Shaping a minibinder to the surface of L-asparaginase

A protein surface that mixes oily and charged groups poses an awkward chemical problem. A binder can gain from shielding hydrocarbon from water, but any charge it covers along the way needs a new partner. This site on L-asparaginase from Enterobacterales is such a mixture, with leucine, valine and aromatic side chains lying near lysine and arginine.

The target sequence is: MSAGNPNSITPPPSRSINAYFDVSKLTSLPKVEILYSYQAQDTAILDAALKSGAKGIVIAGNGNGNVSTNMEAAIGKLHQQGIPVVMSTRTGAGYVSTKSFAIGAGFLNPQKSRVLLQLALASGADLPQIASYFDHQR

The starting binder, 65 residues long, is: MSARFKKLKKQLKEDIKDLKKIAKKSAKKFEKLLKKVDKAKSLKELRKLGEEFFEVIIEWVFQPD

Co-folded model of the target and the binder:
């Protein structure tokens, strides 16, 4: 089958950072909180982060980015509401795939995930666009 | 010098300092950029330095560990 399957994933435009990430009105990077797995045992920590002004959340889980069932449900609610939650791992050695309830950080550690999410939010990205930026690393 | 210029300069410096703390070997690139921001005297210069900052961020984020 030569039905050109041109890469269905188009790399971000590389002509300039302004074309990919709109920085024309940059004032500061939006706040993004990193929550470690031991902090993420109580779902109230999600609400506290948002009330403190966070525009997105990175979960630094263990291993494959797993969290409790209650935390998954709470994260899924935020995801359905369009609030970005990115699952990463503290070890920095694992791949975290996108899940039904949250964006996966891929190979990015929590700090790099936080900064990429900050850049995406500063550029006005919605959840599908944010997910594609994290998926781009493949 | 306008209030907008002073605010943007301060915010850009704070963002660069934050990333410098976590950038390890790439911290030198952020430090050089911070020095350029200190010397900036116009909004045009700050916009250019903001673009450079985001380019350095993307390079750092997608470097292999």

Nothing here has been measured: every structure and effect comes from computational prediction.

The binder meets the target mainly through its first and third helices. Each step mutates the running best and is compared with it, beginning with the starting design.

Step 1 is F62G, and the predicted effect is strongly negative. Binder Phe62, in the third helix, rests against target Gln137; with glycine there, the binder has no reliable placement. Glycine both removes the ring and tends to loosen a helix, and either could be responsible. The starting design stays.

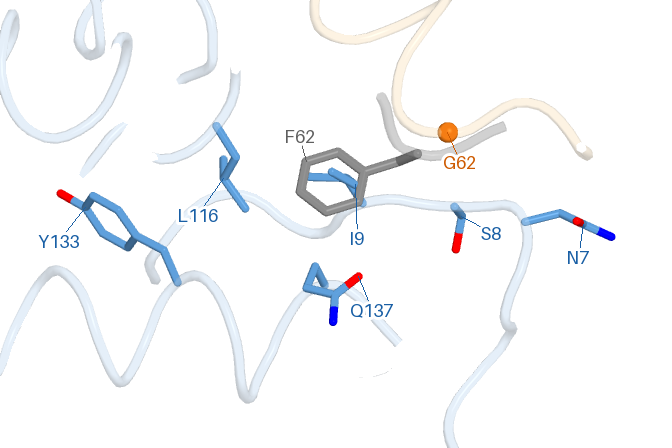
F62G near target Leu116, Tyr133 and Gln137, with the old side chain in gray, the new in orange and target residues in blue. Dashes in these pictures mark polar contacts in a single prediction; the description keeps to bonds found in a majority of the models.

Step 2, L33I + I58M, has a positive predicted effect. Binder position 33, in the second helix, makes no lasting target contact before or after. In the third helix, Ile58 lies against target Ile17, Phe21 and Leu119, and Met58 keeps these while reaching Tyr20. A longer, flexible chain may suit this hydrophobic patch, though the gain belongs to the pair. Both mutations enter the running best.

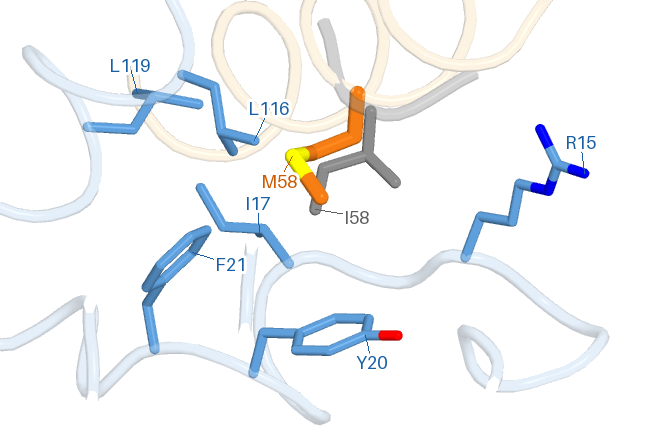
I58M beside target Ile17, Tyr20, Phe21 and Leu119.

Step 3 tries L8I + I57E, with a large negative predicted effect. Binder Leu8 only grazed target Thr27, whereas Ile57 sat against target Val115 and Leu119. The variant cannot be placed with confidence. Forcing a carboxylate against hydrocarbon is the likelier cause, but it is not tested alone. Neither mutation is kept.

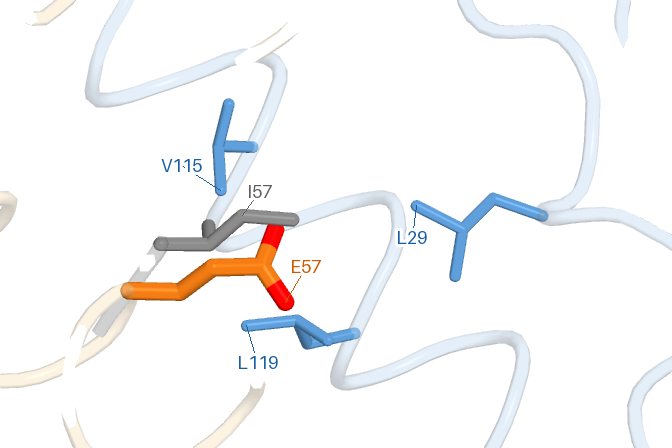
I57E with target Leu29, Val115 and Leu119.

For step 4, M58A, the predicted effect is negative. Methionine spanned target Ile17, Tyr20, Phe21 and Leu119, while alanine just brushes Ile17. A methyl group seems too short to cover the patch, so Met58 stays.

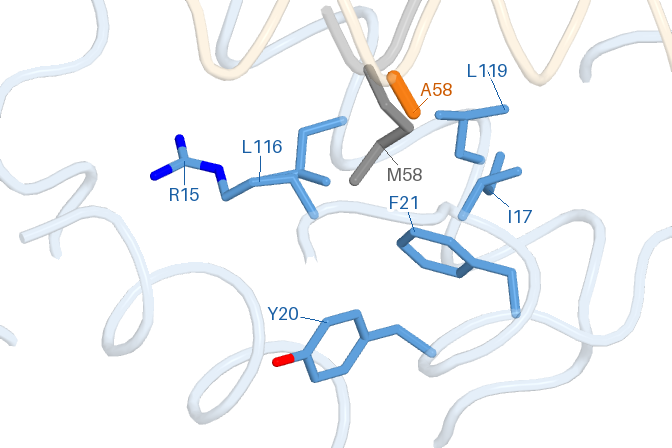
M58A facing target Ile17, Tyr20, Phe21 and Leu119.

Step 5 combines E14R + F54M, and the predicted effect is positive. In the binder's first helix, Glu14 had no persistent partner, and Arg14 only skims target Ser28. In the third, Met54 retains the phenylalanine's contacts with target Ile17 and Leu119 but gives up Leu29. These contacts do not explain the gain. Both mutations are carried forward.

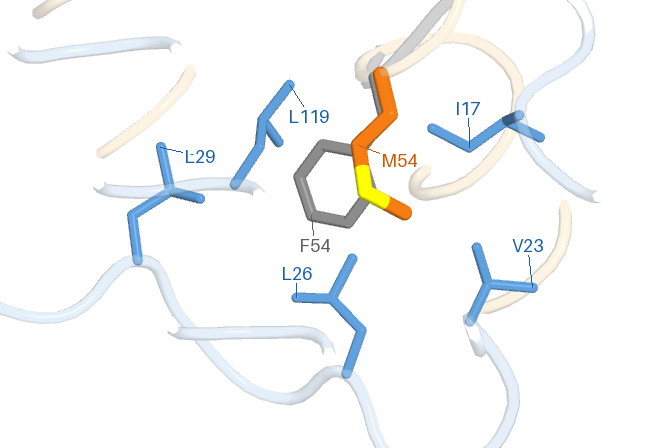
F54M among target Ile17, Val23, Leu29 and Leu119.

At step 6, I57A gives a positive predicted effect. Alanine still touches target Leu119 but lets go of Val115, which binder Val61 now contacts. A smaller side chain may let the third helix settle more comfortably, while remaining nonpolar, unlike the glutamate tried earlier. Ala57 joins the running best.

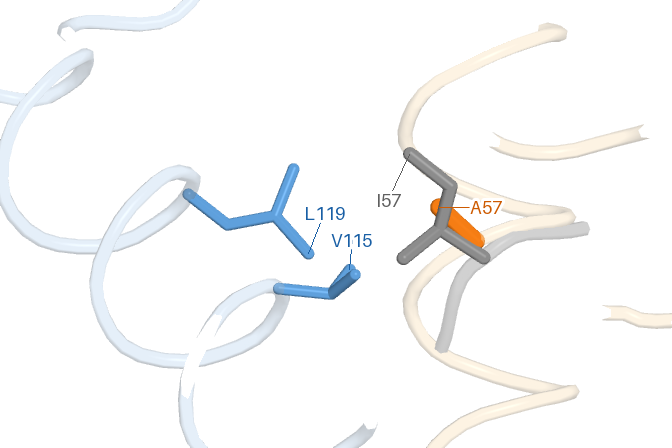
I57A next to target Val115 and Leu119.

Step 7 is L19E + F53L, whose predicted effect is sharply negative. Binder Leu19, in the first helix, covered target Val115; glutamate lies against target Leu29 instead. Binder Phe53 touched Leu29, but Leu53 makes no stable contact. The salt bridge from binder Asp18 to target Arg114 also disappears. Lost packing and a charge beside hydrocarbon could both contribute. The pair is discarded.

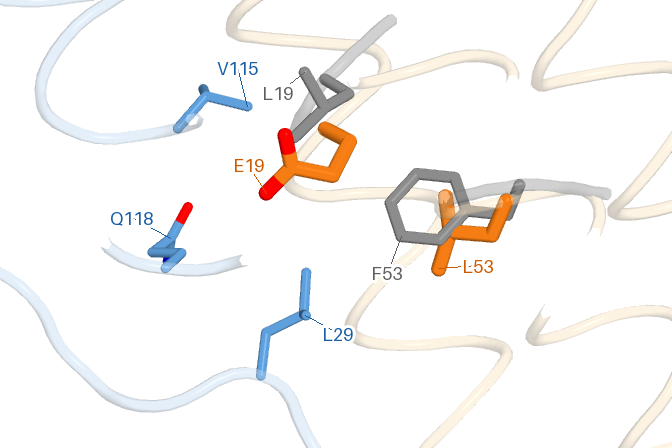
L19E + F53L with target Leu29, Val115 and Gln118.

Step 8 makes L19A alone, and the predicted effect is strongly negative. The contact with target Val115 vanishes and nothing replaces it. Since alanine adds no charge and suits helices, the loss of leucine's hydrophobic bulk appears sufficient to do the damage. Leu19 is retained.

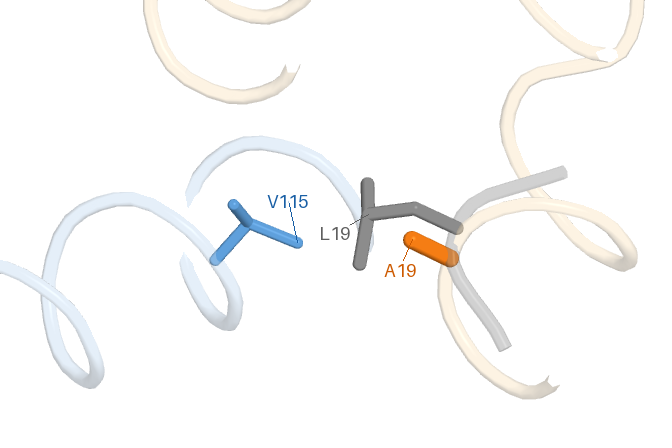
L19A opposite target Val115.

With Q11T + L19S in step 9, the predicted effect is large and negative. The binder shifts, and its position 11 moves from target Ser28 to Lys31, while Ser19 scarcely reaches target Val115. Binder Asp15 and Phe53 both leave target Leu29, and Asp15 moves against target Arg114. Binder Arg14 gains a salt bridge to target Glu33 but also approaches the like-charged Arg114. Losing Leu19 could account for the result, leaving threonine's role uncertain. The running best is unchanged.

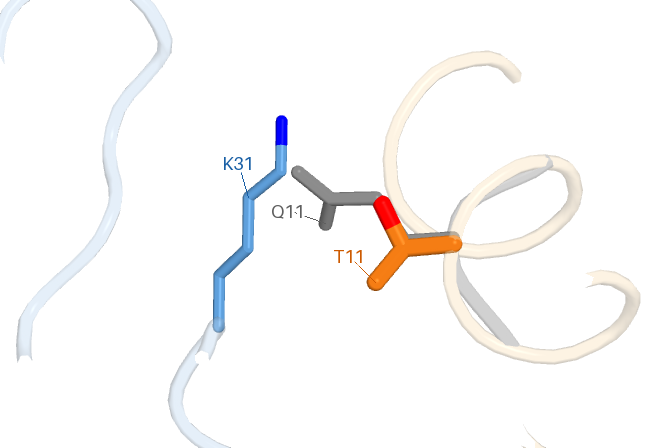
Q11T near target Lys31, with the old binder laid onto the new pose.

Step 10, W60A + V61Q, produces a strongly negative predicted effect. Binder Trp60 lay against target Lys112 and Val115, with a backbone hydrogen bond to Lys112, and Val61 touched target Leu108 and Val115. No dependable pose remains. Removing a broad ring and making its neighbor polar probably strips this end of the helix of its nonpolar grip, though their shares cannot be separated. Both are dropped.

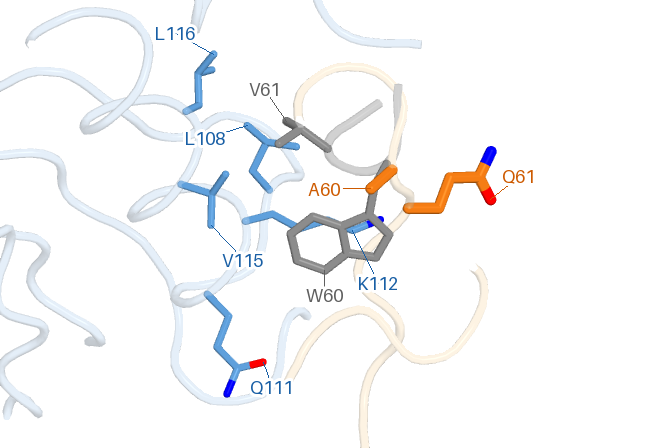
W60A + V61Q near target Leu108, Lys112 and Val115, with the variant laid onto the earlier design's pose.

In step 11, D15L, the predicted effect is heavily negative. Binder Asp15 hydrogen-bonds to the backbone of target Leu29. Leucine touches target Leu26 and Leu29, but its side chain cannot make that bond, and the binder shifts. Binder Val61 and Asp65 find target Leu116 and Asn109, respectively, while the Asp18 salt bridge and the contacts of Gln11 and Phe53 are lost. A directional bond seems to position the binder in a way extra hydrocarbon cannot. Asp15 stays.

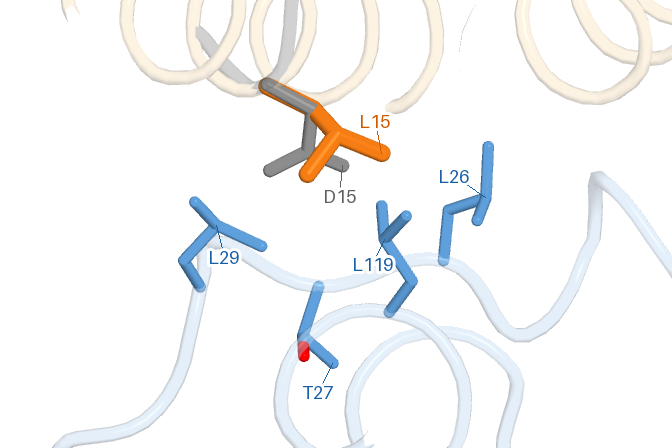
D15L beside target Leu26, Thr27 and Leu29, with the old binder laid onto the new pose.

Step 12 brings A57L + D65A, and the predicted effect is strongly negative. Leu57 adds target Val115 to its contact with Leu119, while the binder's terminal residue loses its salt bridge to target Lys112. Renewed crowding at 57 would fit step 6, but the missing charge pair may also matter. Neither mutation survives.

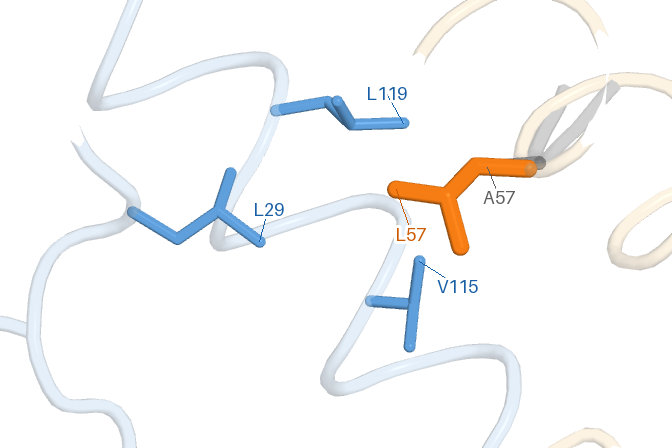
A57L against target Val115 and Leu119.

The predicted effect of step 13, I22V + M58L, is positive. In the first helix, Val22 touches target Gln111 just as isoleucine did. Met58, by now lying against target Phe21, Leu116 and Leu119, gives way to a leucine that contacts Ile17, Tyr20, Phe21 and Leu119. Leucine may fill the patch with less flexibility to lose, although valine could share the credit. This becomes the running best.

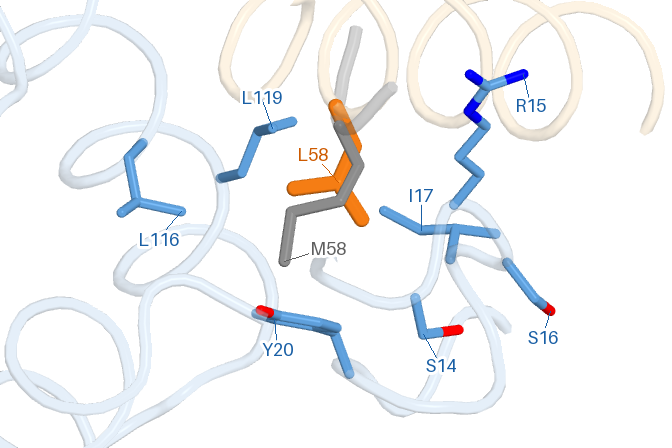
M58L among target Ile17, Tyr20, Leu116 and Leu119.

Step 14 is E55R + Q63E, and the predicted effect is essentially neutral. Binder Glu55 touched target Ile17, which arginine does not, and binder Leu58 loses target Tyr20. Position 63, in the binder's tail, keeps its hydrogen bond to target Lys112, as it can because the bond uses the backbone. These positions appear tolerant, unless opposing effects cancel. The pair is not adopted.

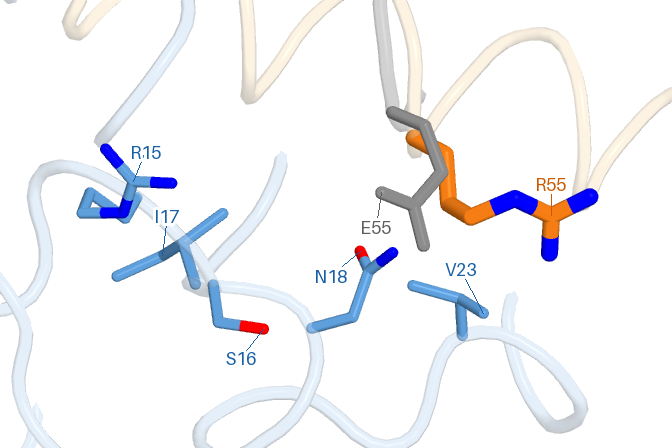
E55R near target Arg15, Ile17 and Asn18.

Step 15 applies L58A + F62T, for a large negative predicted effect. Ala58 keeps target Ile17 and Phe21 but loses Tyr20 and Leu119. Binder Phe62, which in the running best contacts target Tyr20, Leu116 and Gln137, becomes a threonine touching Ile17 instead. Shrinking both probably leaves the patch poorly covered, in line with steps 1 and 4. Both are set aside.

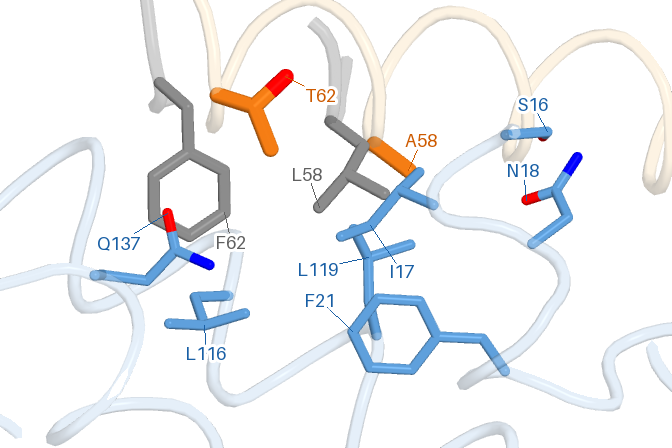
L58A + F62T with target Ile17, Phe21, Leu116, Leu119 and Gln137.

In step 16, D18G has a negative predicted effect. Binder Asp18 paired with target Arg114, and glycine offers no contact. The lost salt bridge is a plausible cause, perhaps with some weakening of the first helix. Asp18 remains.

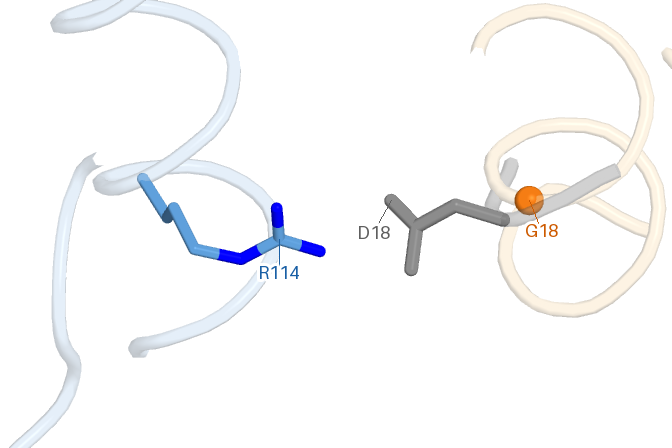
D18G opposite target Arg114.

The best design overall comes from step 13 and differs from the start by E14R + I22V + L33I + F54M + I57A + I58L. Its predicted improvement over the start is large, and its interface is modelled with confidence.

Its sequence is: MSARFKKLKKQLKRDIKDLKKVAKKSAKKFEKILKKVDKAKSLKELRKLGEEFMEVALEWVFQPD

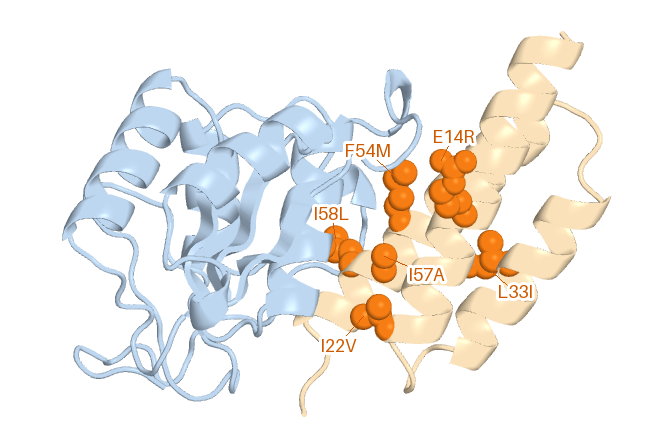
The whole final complex, with the target in pale blue, the binder in pale orange and side chains that differ from the start as orange spheres.

For this target, the predictions favor a fitted hydrophobic center with polar anchors beside it. On the binder, they favor leucine at 19 against target Val115, a substantial nonpolar chain such as leucine at 58 over target Ile17, Tyr20, Phe21 and Leu119, and phenylalanine at 62 by target Tyr20, Leu116 and Gln137. Position 57 does best with a small alanine facing target Leu119, and methionine is accommodated at 54. Binder Trp60 and Val61, tested only together, are worth keeping over target Leu108, Lys112 and Val115.

The favored polar anchors are binder Asp15, bonded to the backbone of target Leu29, and binder Asp18, paired with target Arg114. The predictions argue against trimming binder positions 19, 58 or 62, introducing charge against the hydrophobic center, adding bulk at 57, or trading a well-placed hydrogen bond for more nonpolar contact.